The target is Type VII secretion system protein EssD-like domain-containing protein.

Target sequence: MAECGRAMIKTSWKKANEDDEKDDYSSITPTGFKQQKYNTNTIPGGYLYHRCHIIAWKLGGIDVDKRNIMTGTQSFNINGMKQFEDQVYNYLKENQTNHVLYRVTPYFEGENKLANGVNIEAYSIEDNGKLQFNVYVYNVQNGIIINYATGESKLEK

Starting minibinder sequence: SLREVLHNDPHELYKVYEAAGLAEEGKPLGEEKAEEFIRLFREFLREKGVSEEEIDAAVARLRRMRAQFKAENGGEDPTFEDFLWFVIALMQ

All structures and binding outcomes here come from computation, not from measurement.

## Variant 1

Q: In the binder, is the effect on affinity of A to Y at position 23 and A to E at position 60 positive, negative, or null?

A: Roughly null, by prediction. Neither alanine holds a target contact. The new loop residue Y23 only grazes target M8, and E60 in helix 3 stays out of the interface. The starting design remains the current lead.

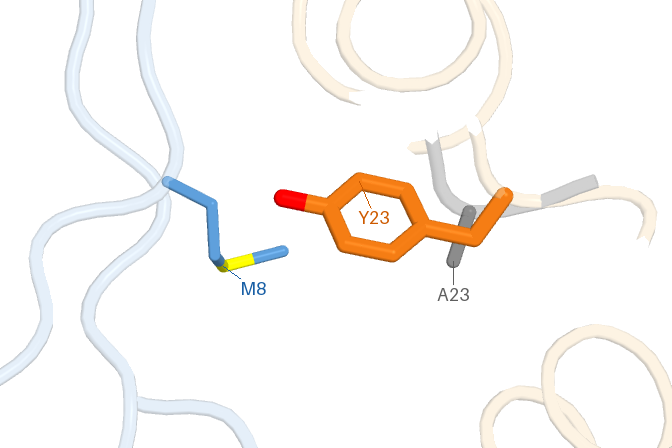
A to Y at position 23 near target M8, with the old side chain gray, the new one orange and the target blue. These views use one predicted model apiece and draw its polar contacts as dashes; the description keeps to bonds found in a majority of the models.

## Variant 2

Q: What happens to binding with F to V at position 69, T to G at 79 and D to Y at 82?

A: Predicted binding deteriorates sharply, and the swaps are dropped. In the current lead, D82 in helix 4 forms a salt bridge with target R6, which binder F69 and T79 also brush. Losing that charge pair may be responsible, but the variant cannot be placed reliably on the target, so its contacts are unknown.

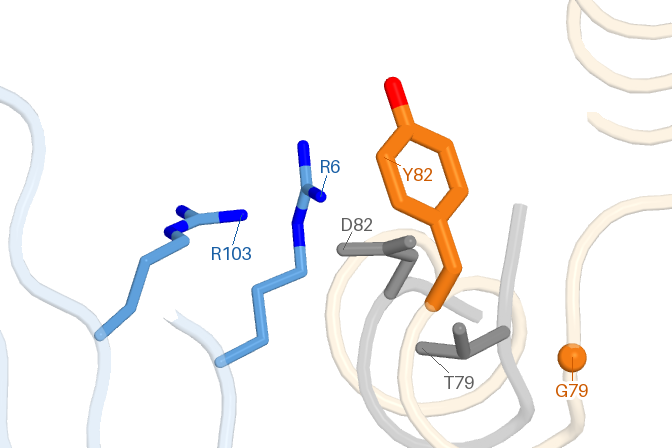
D to Y at position 82 and T to G at 79, with target R6 and R103.

## Variant 3

Q: Does the binder attach better after Y to F at position 14, E to I at 25 and D to E at 82?

A: No, it is modelled to attach about as before, so the current lead stays. In helix 1, F14 keeps target I125 and trades M8 for H99. Loop position 25 exchanges a salt bridge to target K10 for contact with M8. Binder E82, still acidic, preserves the bridge to target R6.

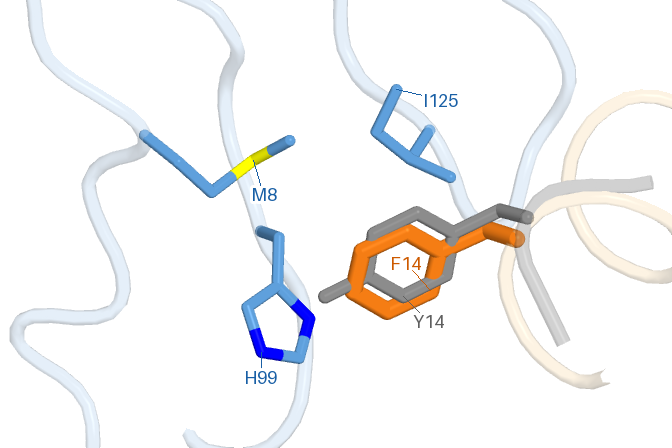
Y to F at position 14, with target M8, H99 and I125.

## Variant 4

Q: Should I prioritize H to N at position 7, E to D at 81 and M to F at 91?

A: No, set them aside; predicted binding falls. In helix 4, the shorter D81 keeps target L101 but loses A7, a possible cause. Binder N7 still skims target N128, and binder F91 rests on target Y123 as methionine does.

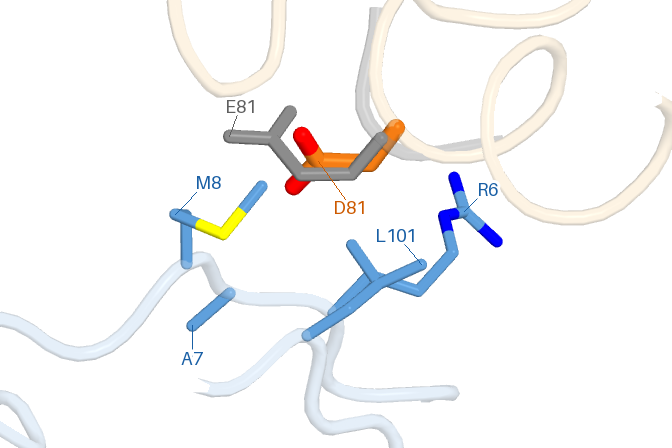
E to D at position 81, with target R6, A7, M8 and L101.

## Variant 5

Q: If we swap N to H at position 8, D to Q at 82 and L to M at 84, do we lose affinity?

A: Yes, computed affinity falls, and the current lead stands. Binder Q82 still lies against target R6 but, being neutral, forms no salt bridge. That loss plausibly outweighs a new backbone hydrogen bond between binder H8 and target N128. Position 84 retains target L101.

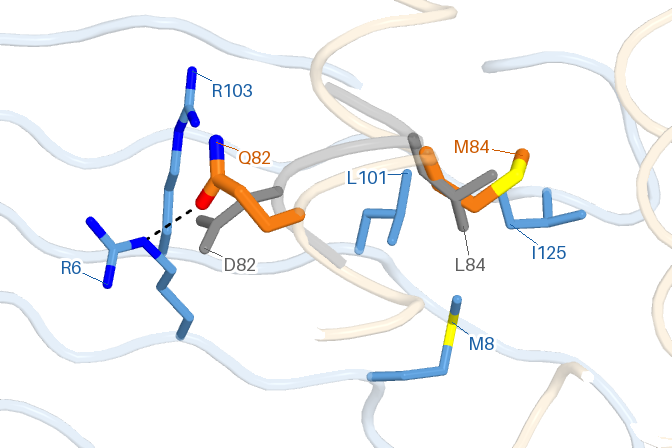
D to Q at position 82 and L to M at 84, with target R6, L101 and R103.

## Variant 6

Q: Is the effect of E to F at position 81, W to F at 85 and M to F at 91 positive, negative, or null?

A: Negative, by prediction, so this helix 4 trio is dropped. Binder F81 adds target M8, and binder F91 keeps target Y123. The smaller ring at 85 holds target L101, Y102, R103 and E121 but releases A122 and Y123. No single swap can take the blame.

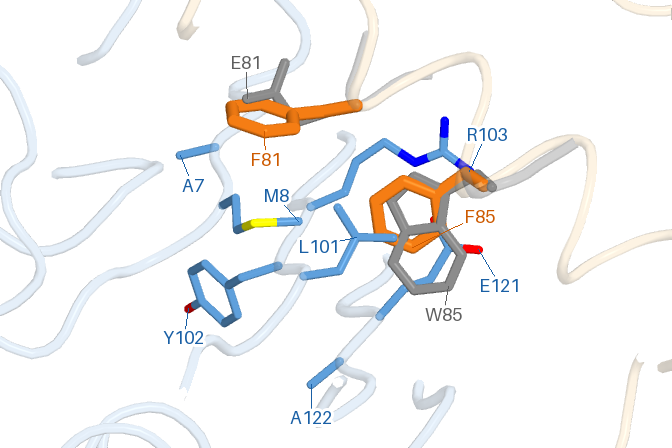
W to F at position 85 and E to F at 81, with target M8, L101, Y102 and R103.

## Variant 7

Q: What happens to binding with H to S at position 11 and W to F at 85?

A: Predicted binding improves, and this becomes the current lead. In helix 1, S11 keeps target E126 and adds I125. Binder F85 sits as in variant 6, and in both variants binder D82 gains a salt bridge to target R103, perhaps because the smaller ring makes room. Binder E25 loses its bridge to target K10. Since F85 appears in both a loss and a gain, its accompanying swaps evidently matter.

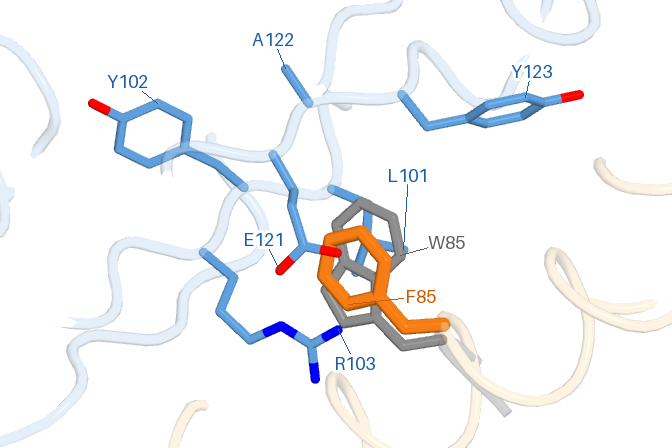
W to F at position 85, with target L101 to R103 and E121 to Y123.

## Variant 8

Q: Does the binder attach better after E to Y at position 81, D to N at 82 and M to I at 91?

A: No, it is predicted to attach far less well, and the swaps are discarded. No dependable bound structure emerges. Asparagine resembles aspartate in shape but lacks its charge, so losing the bridges from position 82 to target R6 and R103 is a reasonable suspicion.

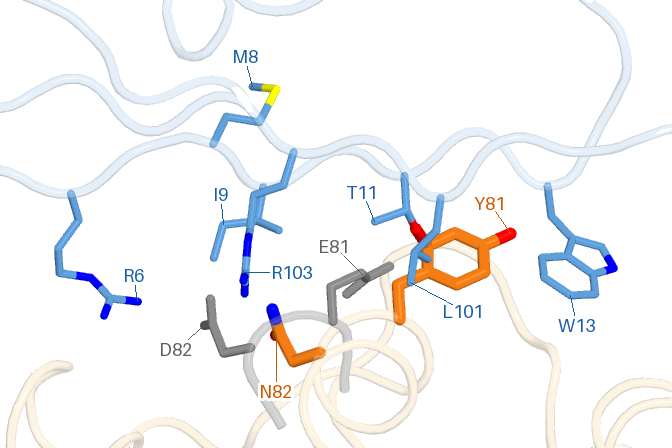
E to Y at position 81 and D to N at 82, with target R6, M8, L101 and R103.

## Variant 9

Q: Should I prioritize P to F at position 10, R to K at 66 and E to I at 81?

A: Yes; predicted binding rises greatly, and all three enter the current lead. Where binder P10 meets only target N128, F10 reaches target Y123 and I125 and makes a backbone hydrogen bond with N128. Binder I81 keeps target A7 and L101 and adds R6. Both swaps put hydrophobic side chains against largely nonpolar surface, which probably explains the gain. Position 66 in helix 3 stays off the target.

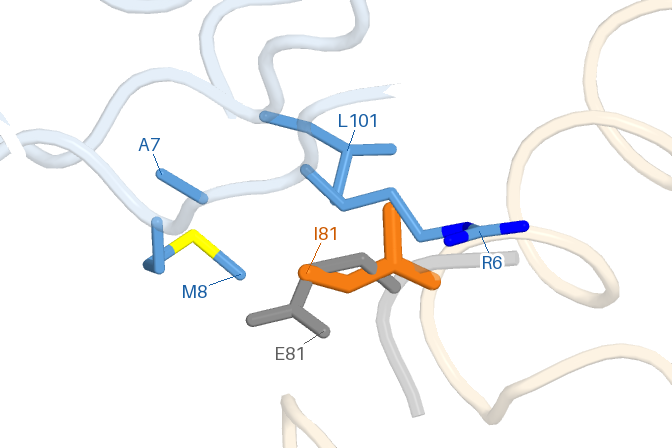
E to I at position 81, with target R6, A7, M8 and L101.

## Variant 10

Q: If we swap E to K at position 25 and L to F at 84, do we lose affinity?

A: Yes, computed affinity falls steeply, so neither is kept. The contacts do not explain it: binder K25 retains contact with target M8 and a hydrogen bond to its backbone, while binder F84 keeps target L101 and adds I125. Crowding by the ring or repulsion from target K10 is conceivable.

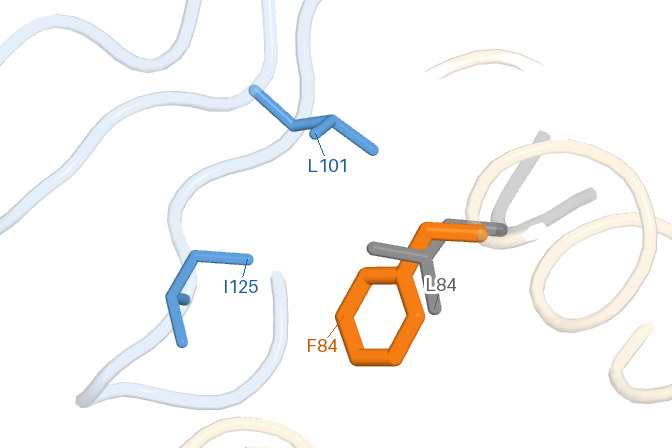
L to F at position 84, with target L101 and I125.

## Variant 11

Q: Is the effect of F to Y at position 69 and F to E at 85 positive, negative, or null?

A: Strongly negative in the prediction, and the current lead stays. Binder E85 forms a salt bridge with target R103 but gives up L101, Y102 and E121, while binder D82 loses its own bridge to that arginine. A charge pair seems a poor substitute for the ring's broad coverage. Position 69 in helix 3 also loses its faint contact with target R6.

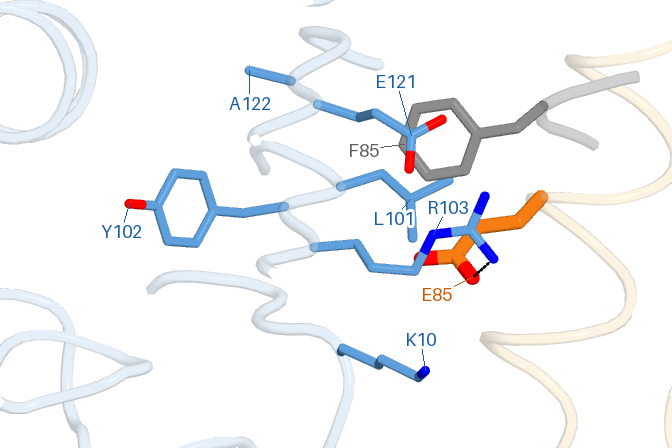
F to E at position 85, with target L101, Y102, R103 and E121.

## Variant 12

Q: What happens to binding with F to W at position 10, E to K at 25 and L to Q at 84?

A: Modelled binding deteriorates severely, and none is carried forward. Binder W10 keeps target I125 but loses Y123 and N128. Binder K25 leaves target M8, and position 84 now sets a polar amide against target L101. Binder S11 and M91 lose contacts too, suggesting that the whole binder shifts, possibly to accommodate tryptophan.

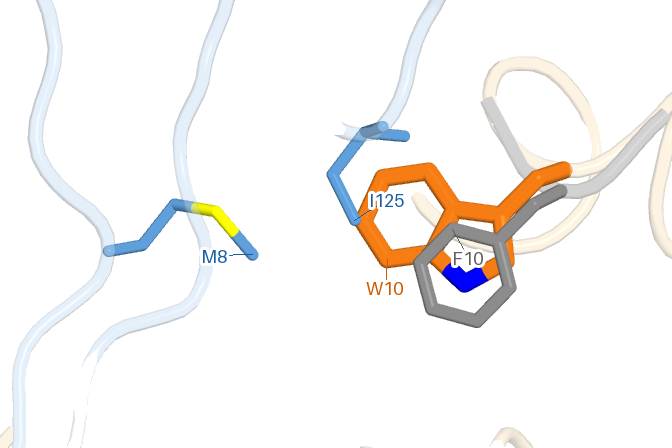
F to W at position 10, with target M8 and I125 and the old binder overlaid on the new pose.

## Variant 13

Q: Does the binder attach better after H to K at position 7, A to Y at 23 and M to E at 65?

A: Yes, it is predicted to attach better and becomes the current lead. The contacts offer no clear reason. K7 in helix 1 only brushes target Y123 and N128, and binder Y23 and E65 make no lasting contact. Binder F10 even loses target I125, and binder I81 loses target L101.

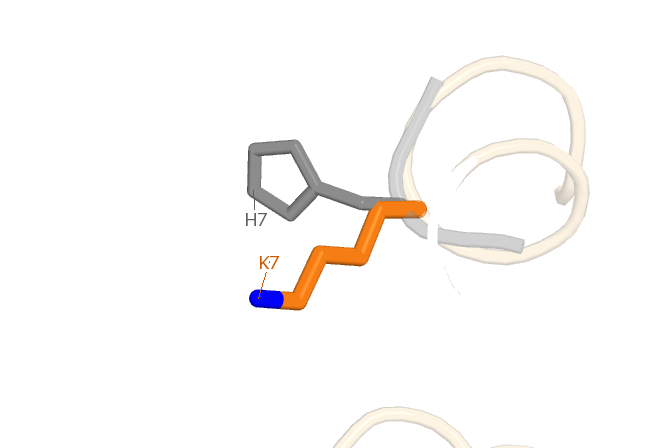
H to K at position 7, with no target residue near enough to draw.

## Variant 14

Q: Should I prioritize D to N at position 9, K to D at 33 and V to L at 87?

A: No, leave them out; predicted binding falls. Position 9 grazes target N128 either way, while 33 in helix 2 and 87 in helix 4 stay off the target. Binder F10 moves from target L101 to I125, but the cause of the decline is unclear.

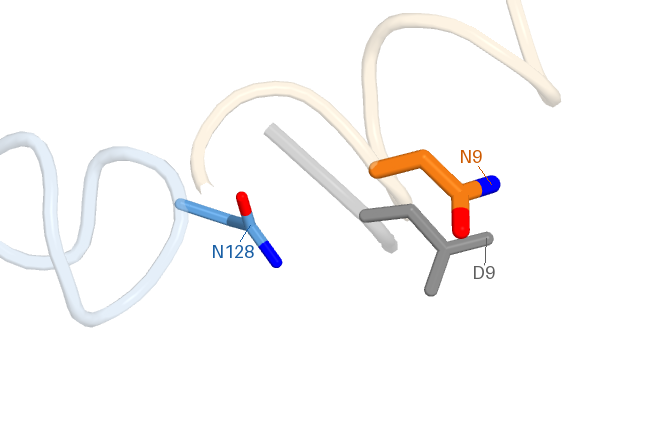
D to N at position 9, with target N128.

## Variant 15

Q: If we swap Y to V at position 14, T to I at 79 and I to M at 88, do we lose affinity?

A: Yes, expected affinity falls, and the current lead holds. Lacking a hydroxyl, binder V14 loses the hydrogen bond to target K10, and binder D82 loses its bridge to target R103. These polar losses may outweigh the closer contact of binder I79 with target R6 and the added reach of binder M88 to target L101.

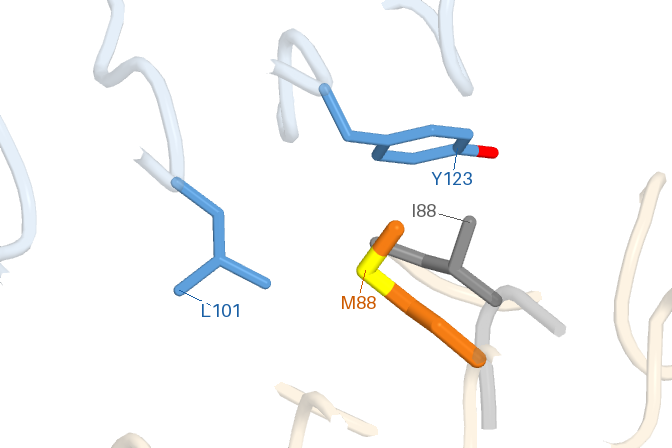
I to M at position 88, with target L101 and Y123.

## Variant 16

Q: Is the effect of D to N at position 9, E to D at 54 and M to Q at 91 positive, negative, or null?

A: About null, as computed, so the current lead is unchanged. Binder Q91 lies against target Y123 like methionine and adds a hydrogen bond, suggesting that this end of helix 4 tolerates polarity. Binder N9 still just skims target N128, and position 54 in helix 3 stays clear.

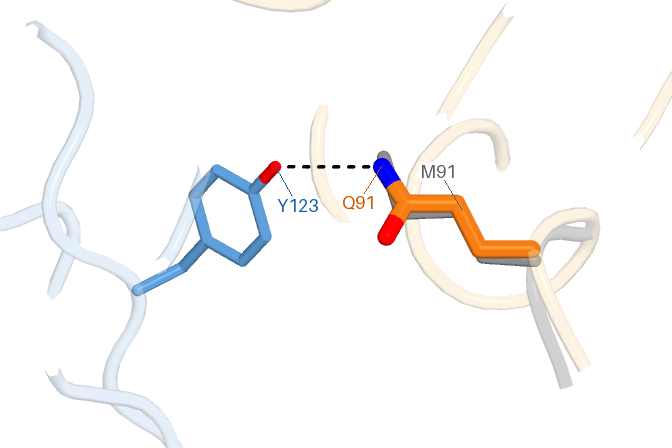
M to Q at position 91, with target Y123.

## Variant 17

Q: What happens to binding with F to L at position 10 and N to S at 73?

A: Predicted binding deteriorates greatly, and both are dropped. Binder L10 keeps target Y123 and the backbone hydrogen bond with N128 but no longer reaches L101. Loop position 73 loses only a glancing contact with target R6, so the missing ring is the likelier cause.

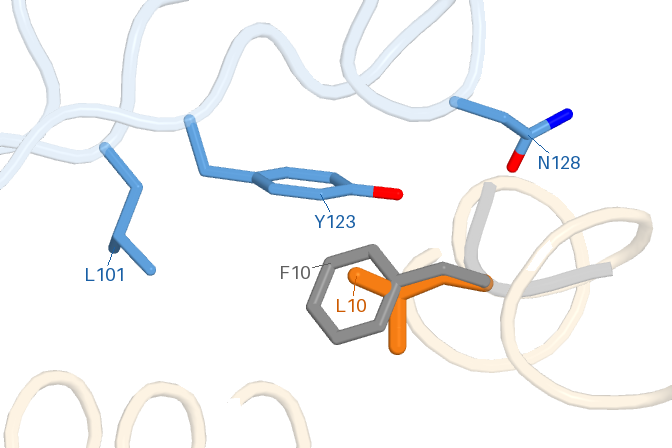
F to L at position 10, with target L101, Y123 and N128.

## Variant 18

Q: Does the binder attach better after E to D at position 76 and F to V at 85?

A: No, it is modelled to attach far less well, so neither is kept. Binder V85 retains only target R103, losing L101, Y102 and E121 just as glutamate does. Hydrophobicity without a ring's reach appears insufficient. Loop position 76 also loses a light touch on target R6.

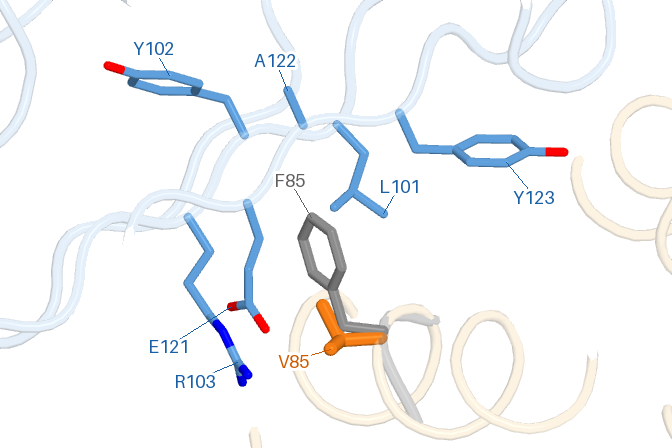
F to V at position 85, with target L101 to R103 and E121 to Y123.

## What the predictions favor

The best design is variant 13, which accumulates the swaps of variants 7, 9 and 13 and is predicted to bind far better than the start.

Final sequence: SLREVLKNDFSELYKVYEAAGLYEEGKPLGEEKAEEFIRLFREFLREKGVSEEEIDAAVARLRREKAQFKAENGGEDPTFIDFLFFVIALMQ

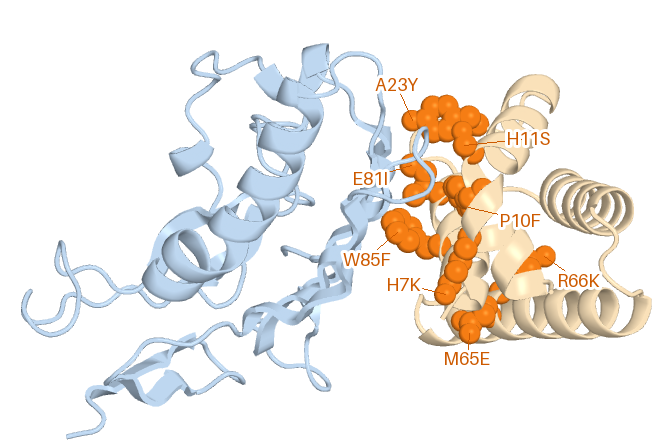
The final complex, with the target pale blue, the binder pale orange and side chains that differ from the start as orange spheres.

The predictions favor a binder whose helices 1 and 4 cover the target's strands around L101 and Y123 with hydrophobic side chains. Because the swaps come in groups, preferences at single positions are inferences. Phenylalanine suits binder positions 10 and 85, supported by isoleucine at 81 and 88 and leucine at 84, while 91 accepts methionine or glutamine.

Around that core, they favor an acid at binder position 82 to pair with target R6 and R103, a small serine at 11 beside target E126 and N128, and an aromatic residue at 14 against target I125, where tyrosine can also hydrogen bond to target K10. They argue against neutralizing position 82, placing leucine or tryptophan at 10, removing the ring at 85, or combining lysine at 25 with a bulkier or polar residue at 84.